# Designing a minibinder against SecB

The target is the protein-export chaperone SecB from Vibrionaceae.

Target sequence: MNLQLVSTKVEKLNLTQSEPLDIEENDLSFKFGNAYSNESPDTFQVIFEMSLLLTEDSNAQNAQLDVEYVALFKASEEIDDDFKVSPFPQVNAPAIAYPFLRAFLGTFLLNAGYEPVMLPSVNFQALYKESK

Starting minibinder: GNIEVYEVEDDDYVLVVELDYDEGILRIYVYDKDDDDYDEDDLVVELKNPAQMDAFSDFGENLIWGFDDGVFSKDEVKNNAETFADFVRNR

This is the structural model for those sequences.
């Protein structure tokens, strides 16, 4: 089974001022999932969803960033139910695509006038093992 | 920074990830465990793009984790690396 990364795309991007919160540090919520198509049975998506709460020192302002980032993959064979529960869509594919999301967010925040925020590495294999 | 070299093995093969932060280079090798060391013939991909060095490091780390834990076979490591490199080269 071989995978091809066809495209990556920001499907949703919201950056808004947030009301002050009772937290002193940046806060990150991250998850991902897969989507499949009957019309294109050899393709699938990895969909990353991320929310980042940015806080300033001295509580000057808060900002919330919400991102939906979609990676489209093509498999060398038609996707069946065994594929869907395998590491391919849940480890291999997100491991290939996540570096591009991380790079985009770093560049975006810097160019948008925010302090650089270093997103953590994600161990997709560990997440896969825990999901059982 | 200099060149960082990471390597892990399964029963038969060794995966090597080289990250040259000064030049912005990622190199990925896979070689037979019974060989003394790796060389140019074992090279799977070489990428040079200083602007993408964070992406190179992140991808390399995930590749190491997947191979070390037995989730990626040797052939899947090669396929993942070629897929990543193809996308980088076309962008």
């Amino acid at each position: 089974m071989n995978l091809q990364l066809v495209s990556t795309k920001v499907e949703k991007l919201n950056l808004t001022q947030s009301e002050p919160l009772d937290i002193e540090e940046n806060d990150l919520s991250f998850k991902f999932g897969n989507a499949y198509s009957n019309e294109s049975p050899d393709t699938f998506q990895v969909i990353f969803e991320m929310s980042l709460l940015l806080t300033e020192d001295s509580n000057a302002q808060n900002a919330q960033l919400d991102v939906e980032y979609v990676a489209l993959f093509k498999a060398s064979e038609e996707i069946d139910d065994d594929f869907k529960v395998s590491p391919f869509p849940q480890v291999n594919a997100p491991a290939i695509a996540y570096p591009f999301l991380r790079a985009f967010l770093g560049t975006f925040l810097l160019n948008a006038g925010y302090e650089p925020v270093m997103l953590p590495s994600v161990n997709f294999q560990a997440l896969y093992k825990e999901s059982k | 920074g200099n060149i960082e070299v990471y390597e892990v093995e399964d029963d038969d093969y060794v995966l090597v990830v080289e990250l040259d932060y000064d030049e912005g280079i990622l190199r990925i090798y896979v070689y037979d465990k019974d060989d003394d060391d790796y060389d140019e013939d074992d090279l799977v991909v070489e990428l040079k793009n200083p602007a993408q060095m964070d992406a190179f490091s992140d991808f390399g780390e995930n590749l190491i984790w997947g191979f070390d834990d037995g989730v990626f076979s040797k052939d899947e490591v090669k396929n993942n690396a070629e897929t990543f490199a193809d996308f980088v080269r076309n962008r």

Every structure and outcome here comes from computation rather than from a laboratory measurement.

## Asn80 to Asp

Does changing the binder's Asn80 to Asp leave binding intact? Yes, and predicted binding improves greatly. Asn80, in the binder's second helix, rests against the target's Ile96. Asp keeps that contact and adds packing and a hydrogen bond with the target's Asn92, plausibly because a carboxylate is a good acceptor for an amide. Nearby, the binder's Asn79 gains a hydrogen bond to the target's Asn2. This mutant becomes the parent, the design on which further mutations are made.

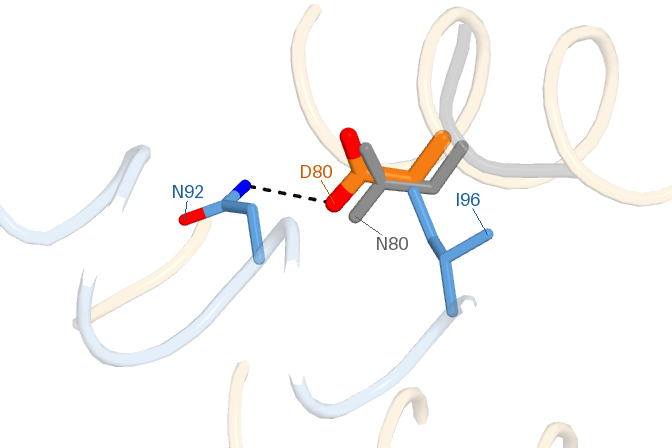
Asn80 to Asp beside the target's Asn92 and Ile96, with the old side chain gray, the new one orange and target residues blue. These views use one predicted model apiece and draw its polar contacts as dashes; the text counts only contacts that most of the models share.

## Phe87 to Tyr

Would the Phe87 to Tyr mutant outcompete the parent for the target? Plausibly not; the predictions are evenly matched. This second-helix ring lies against the target's Phe100 and its strand residues Leu5, Ser7 and Thr8. Tyr preserves that packing and adds hydrogen bonding to Thr8, including its backbone. The new bonding may only repay the cost of taking a hydroxyl out of water. Phe87 stays.

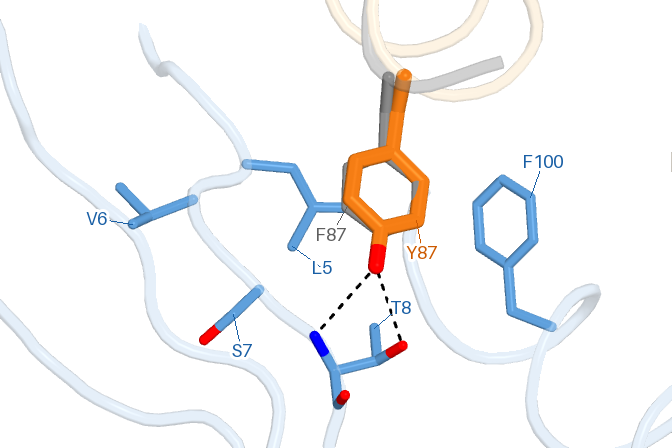
Phe87 to Tyr, with the target's Leu5 through Thr8 and Phe100.

## Asn62 to His, Glu76 to Asp and Phe84 to Leu

So if we introduce Asn62 to His, Glu76 to Asp and Phe84 to Leu together, does binding go down? Yes, it is predicted to drop sharply. In the first helix, His62 still meets the target's Ala95 but lacks Asn's hydrogen bond to the Val122 backbone. In the second, Asp76 lets go of the target's Phe88, while Leu84 keeps Phe100 but loses Ile96 and Pro99. Both polar anchoring and nonpolar packing suffer, and this mutant cannot apportion the blame. None of the mutations is kept.

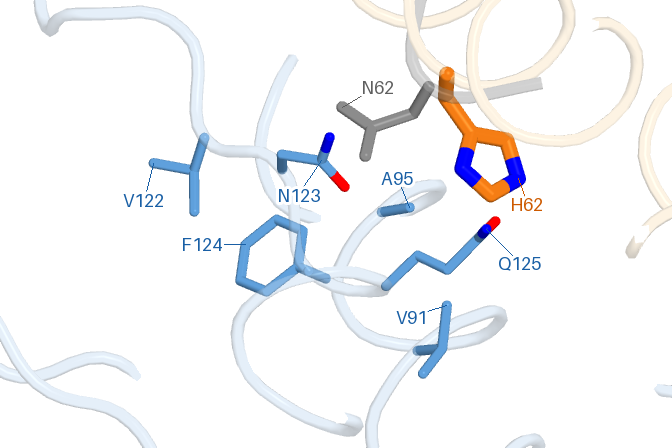
Asn62 to His, with target residues including Ala95, Val122 and Phe124.

## Phe72 to Lys

Can you tell whether Phe72 to Lys tends to improve or spoil binding? In the prediction it seems to do neither. Phe72, in a binder loop, leans on the target's Val91 and Asn92, which Lys only grazes. The binder's Asp69 also loses its hydrogen bond to the target's Gln125. Neither interaction appears essential, and the parent is unchanged.

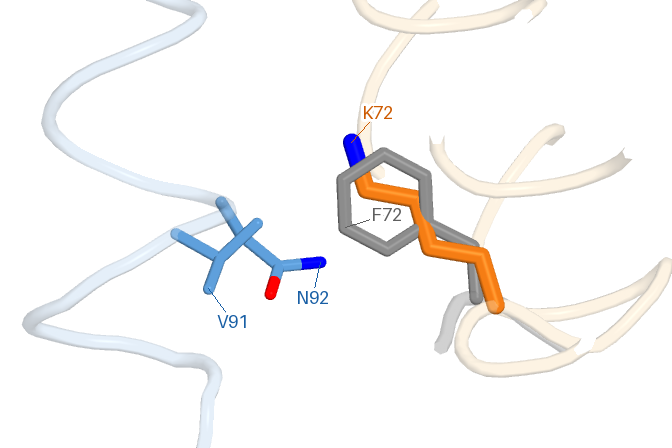
Phe72 to Lys near the target's Val91 and Asn92.

## Trp65 to Asn

What happens when the binder carries Trp65 to Asn? Predicted binding probably stays level. In the first helix, Trp65 lies against the target's Asn123 and makes a backbone hydrogen bond with Gln125; the smaller Asn hardly reaches Asn123. Other contacts shift too: the binder's Asn62 trades the target's Val122 backbone for that of Ala95, and Ala55 gains the target's Phe100. Such rearrangements may offset the missing ring. Trp65 is retained.

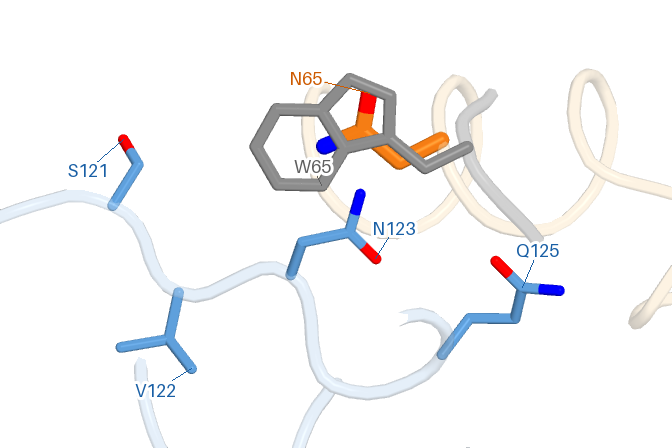
Trp65 to Asn beside the target's Ser121, Val122, Asn123 and Gln125.

## Glu61 to His, Trp65 to Gln and Asp69 to Trp

Is the combination of Glu61 to His, Trp65 to Gln and Asp69 to Trp harmful or helpful? Very harmful, according to the prediction. In the parent these first-helix residues face the target's Ser121, Asn123 and Gln125, respectively. The mutant cannot be placed reliably on the target, so there are no new contacts to interpret. Altering this whole stretch may be too much at once, but no single mutation can be blamed. All are discarded.

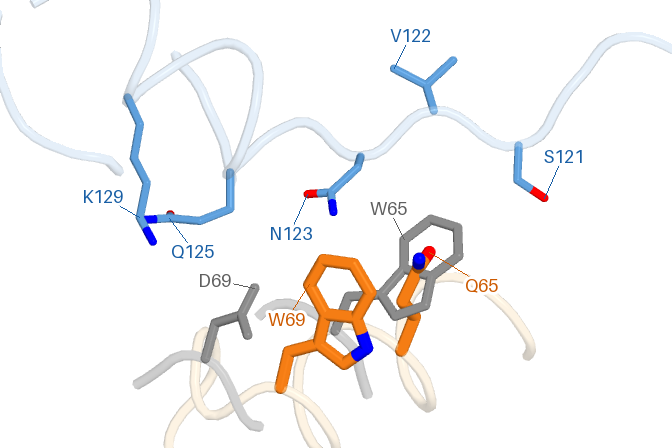
Trp65 to Gln and Asp69 to Trp, with target residues including Asn123, Gln125 and Lys129.

## Glu76 to Asp

Does Glu76 to Asp, on its own, leave binding intact? Yes, predicted binding is essentially untouched. Glu rests on the target's Phe88, whereas the shorter Asp keeps the charge and only brushes Phe88 and Asn92. That packing seems to matter little, which points to His62, Leu84 or the combination as the source of the earlier loss. The parent keeps Glu76.

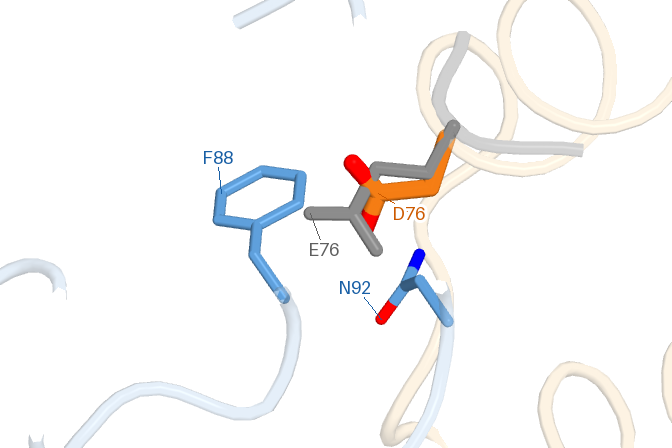
Glu76 to Asp near the target's Phe88 and Asn92.

## Asn62 to Gln

Would the Asn62 to Gln mutant outcompete the parent? Yes, it is predicted to. Gln keeps the contact with the target's Ala95 and the hydrogen bond to the Val122 backbone, and it also reaches Phe124. An extra methylene seems to fill the site better while preserving the amide. The binder's Phe59 and Trp65 also gain packing, on the target's Pro99 and Val122 respectively. This mutant is the new parent.

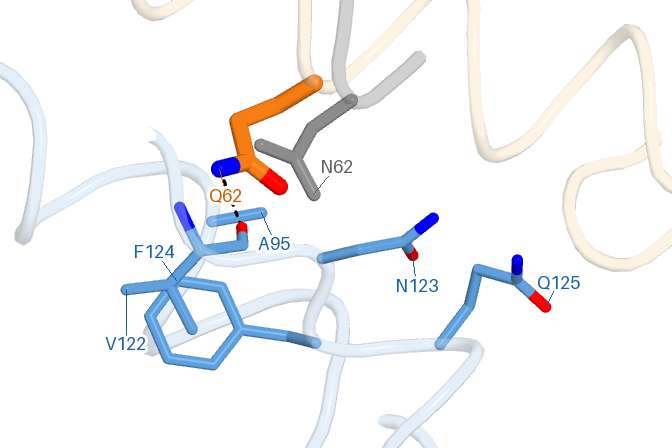
Asn62 to Gln, with the target's Ala95 and Val122 through Gln125.

## Glu76 to Trp

So if we introduce Glu76 to Trp, does binding go down? Yes, the computed binding drops. Glu76 now only skims the target's Phe88 and Asn92; Trp presses on Asn92, and the binder's Asp69 loses its bond to the target's Gln125. That bond has disappeared before without penalty. A likelier explanation is that a bulky ring suits the space beside Asn92, the partner of the binder's Asp80, less well than a small acidic group. Trp is rejected.

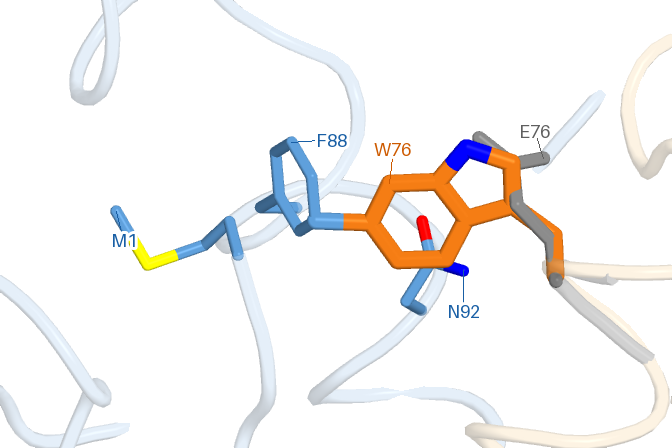
Glu76 to Trp near the target's Met1, Phe88 and Asn92.

## Glu61 to Ile

Would you say Glu61 to Ile improves or spoils binding? It is predicted to do neither. Glu61 hydrogen bonds to Ser121 in a target loop, while nonpolar Ile finds no lasting contact, and the bond from the binder's Asp69 to the target's Gln125 goes too. Perhaps water readily replaces these polar partners. Glu61 stays.

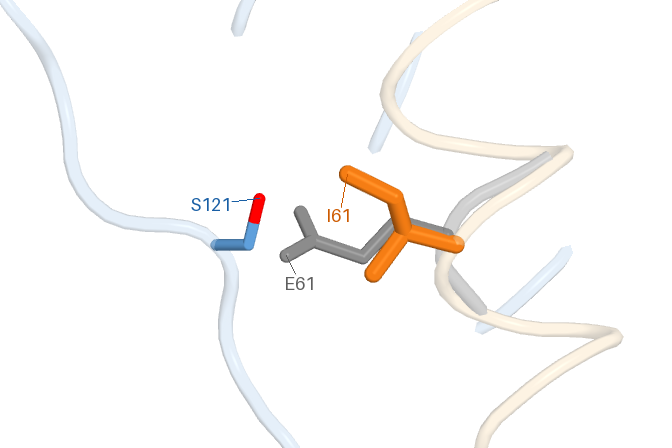
Glu61 to Ile near the target's Ser121.

## Gln62 to Ser

What happens when the binder carries Gln62 to Ser? Binding is expected to deteriorate. Ser makes only glancing contact with the target's Ala95 and Val122, losing both the Phe124 packing and the backbone hydrogen bond. Being polar is apparently not enough here; the side chain must also span the gap. The parent keeps Gln62.

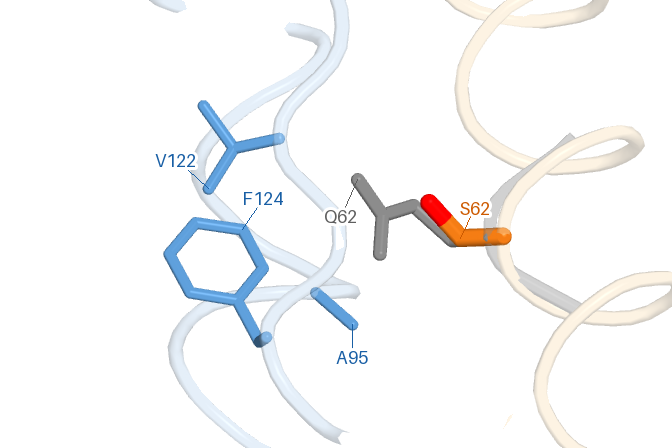
Gln62 to Ser, with the target's Ala95, Val122 and Phe124.

## Gln52 to Ile, Phe59 to Glu and Glu61 to Ser

Are Gln52 to Ile, Phe59 to Glu and Glu61 to Ser together harmful or helpful? Severely harmful, the prediction suggests, and no dependable bound arrangement emerges. In the parent, loop residue Gln52 grazes the target's Phe100, first-helix Phe59 covers Ile96 and Pro99, and Glu61 bonds to Ser121. Placing a charge against nonpolar Ile96 and Pro99 is the natural suspect, although Glu59 is never tested alone. The parent stands.

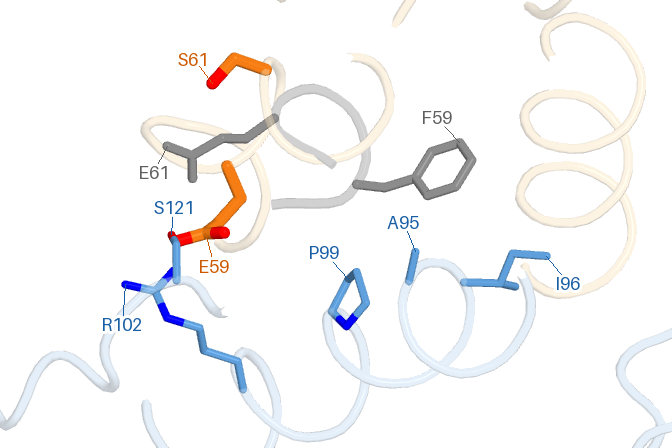
Phe59 to Glu and Glu61 to Ser, laid onto the parent's pose, with target residues including Ile96, Pro99 and Ser121.

## Glu61 to Leu

Does Glu61 to Leu leave binding intact? Yes, the prediction is about the same. Leu cannot form Glu's hydrogen bond to the target's Ser121 and scarcely meets that residue. As with Ile, the bond seems dispensable, and a nonpolar replacement finds little to bury itself against. The mutation is not kept.

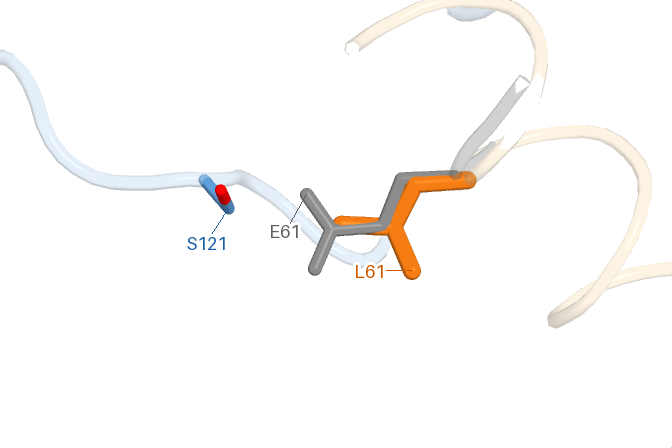
Glu61 to Leu near the target's Ser121.

## Ala55 to Val, Glu76 to Asp and Asn79 to Leu

Would a mutant with Ala55 to Val, Glu76 to Asp and Asn79 to Leu outcompete the parent? Yes, plausibly it would, going by the prediction. First-helix Val55 meets the target's Pro99 and Phe100, as Ala does, but with more nonpolar bulk. Asp76 remains marginal. Second-helix Leu79 exchanges a hydrogen bond to the target's Asn2 for packing against Asn2, Leu3 and Phe88. Since Asp76 alone is neutral in an earlier parent, the gain probably comes from Val55, Leu79 or both. All three mutations enter the new parent.

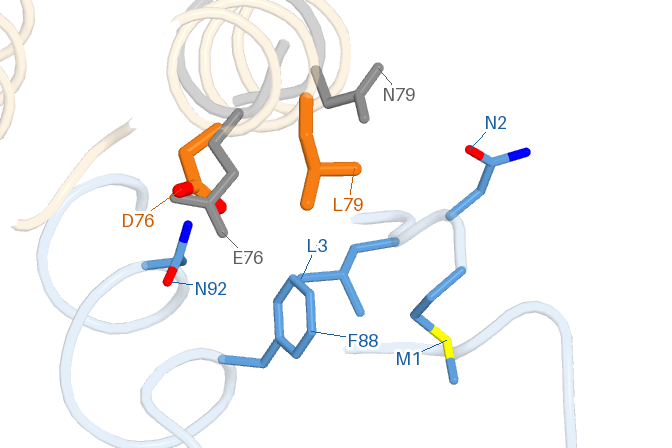
Asn79 to Leu and Glu76 to Asp, with target residues including Asn2, Leu3, Phe88 and Asn92.

## Leu79 to Tyr

So if we introduce Leu79 to Tyr, does binding go down? Yes, it falls in the prediction. Tyr keeps the contact with the target's Asn2 but loses Leu3 and Phe88. A compact, branched side chain seems to fit between these nonpolar residues better than a long, flat ring does. Leu79 stays.

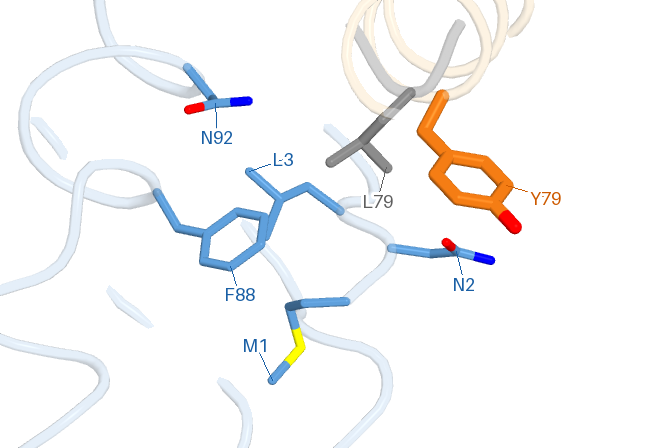
Leu79 to Tyr beside target residues including Asn2, Leu3 and Phe88.

## Asp80 to Ala

Can you say whether Asp80 to Ala tends to improve or spoil binding? It tends to spoil the predicted binding. Ala still touches the target's Ile96 but neither packs against Asn92 nor hydrogen bonds to it. Both Asn and Ala lack that interaction and fare worse than Asp, which supports Asn92 as the partner that matters. Asp80 is retained.

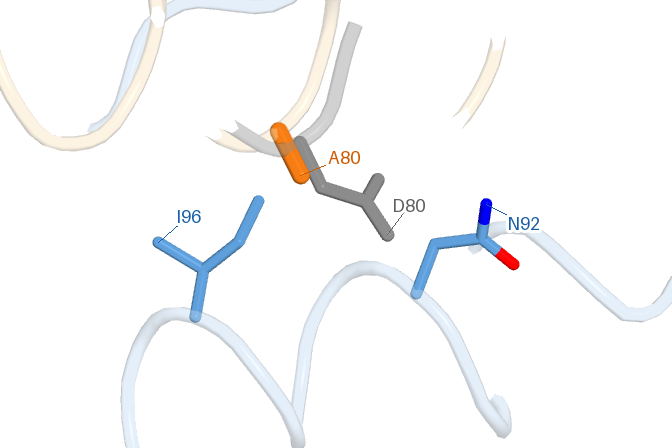
Asp80 to Ala beside the target's Asn92 and Ile96.

## Gln62 to Tyr

What happens when the binder carries Gln62 to Tyr? Predicted binding probably deteriorates. Tyr keeps the target's Ala95 and makes a backbone hydrogen bond with Gln125, but gives up Phe124 and the bond to Val122. Those are the same interactions that Ser loses, so the site seems to need a flexible amide of suitable length more than sheer size. The parent keeps Gln62.

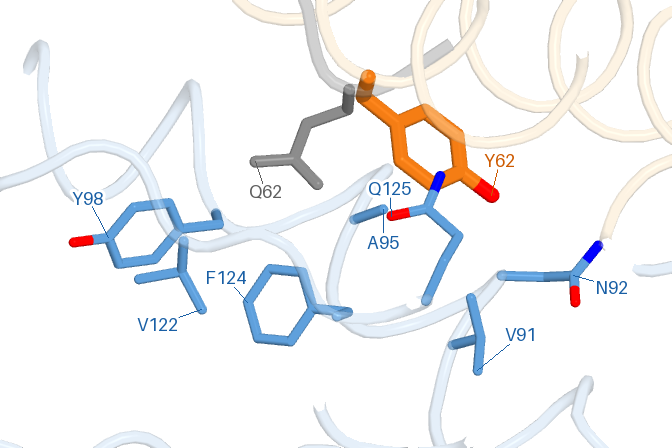
Gln62 to Tyr among target residues including Ala95, Val122, Phe124 and Gln125.

## Glu61 to Asp

Is Glu61 to Asp harmful or helpful? Neither, as far as the prediction shows. The shorter acid loses the hydrogen bond to the target's Ser121 and holds no persistent contact. With Ile, Leu and Asp all tolerated, neither charge nor that bond appears to count for much. Glu61 stays.

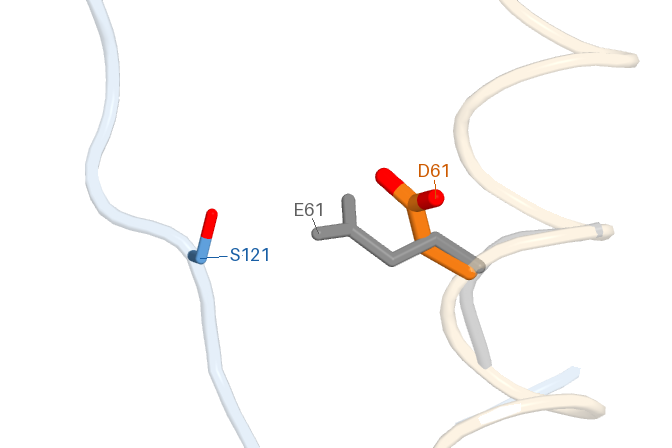
Glu61 to Asp near the target's Ser121.

## The resulting design

The best design carries Ala55 to Val, Asn62 to Gln, Glu76 to Asp, Asn79 to Leu and Asn80 to Asp. It is predicted to bind far better than the starting design, with a confidently modelled interface.

Final sequence: GNIEVYEVEDDDYVLVVELDYDEGILRIYVYDKDDDDYDEDDLVVELKNPAQMDVFSDFGEQLIWGFDDGVFSKDDVKLDAETFADFVRNR

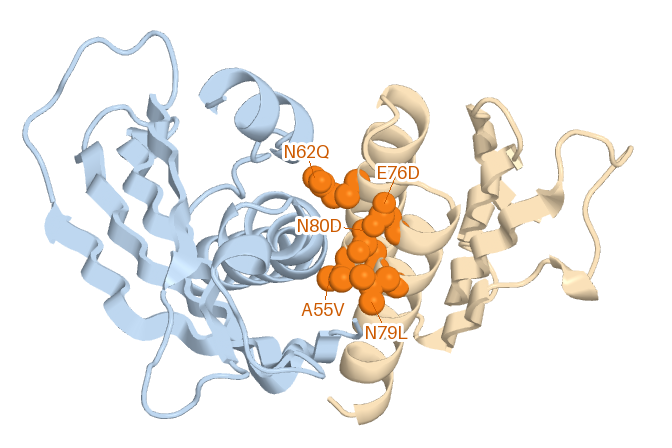
The final complex, with the target pale blue, the binder pale orange and side chains that differ from the start as orange spheres.

## What SecB wants from a binder

The predictions favor a nonpolar core with well-placed polar anchors. The clearest anchors are Asp at binder position 80, bonding to the target's Asn92, and Gln at 62, reaching the target's Val122 backbone and Phe124.

For the core, the binder's Val55, Phe59, Phe84 and Phe87 cover the target's helical patch of Ile96, Pro99 and Phe100, with Phe87 also lying along the target's strand. Leu79 extends the packing to the target's Leu3 and Phe88. Support for Val55, Phe59 and Phe84 is less direct, since they change only alongside other mutations. The binder's Thr83 bonds to the target's Leu3 backbone and Asp58 forms a salt bridge with the target's Arg102, though neither is tested.

Binder positions 61, 65, 72 and 87 tolerate the single mutations tried, without predicted gain, and 76 accepts either acid. The predictions argue against Ser or Tyr at 62, Trp at 76, Tyr at 79 and Ala at 80, and more tentatively against a charge at 59 or remodelling 61, 65 and 69 together.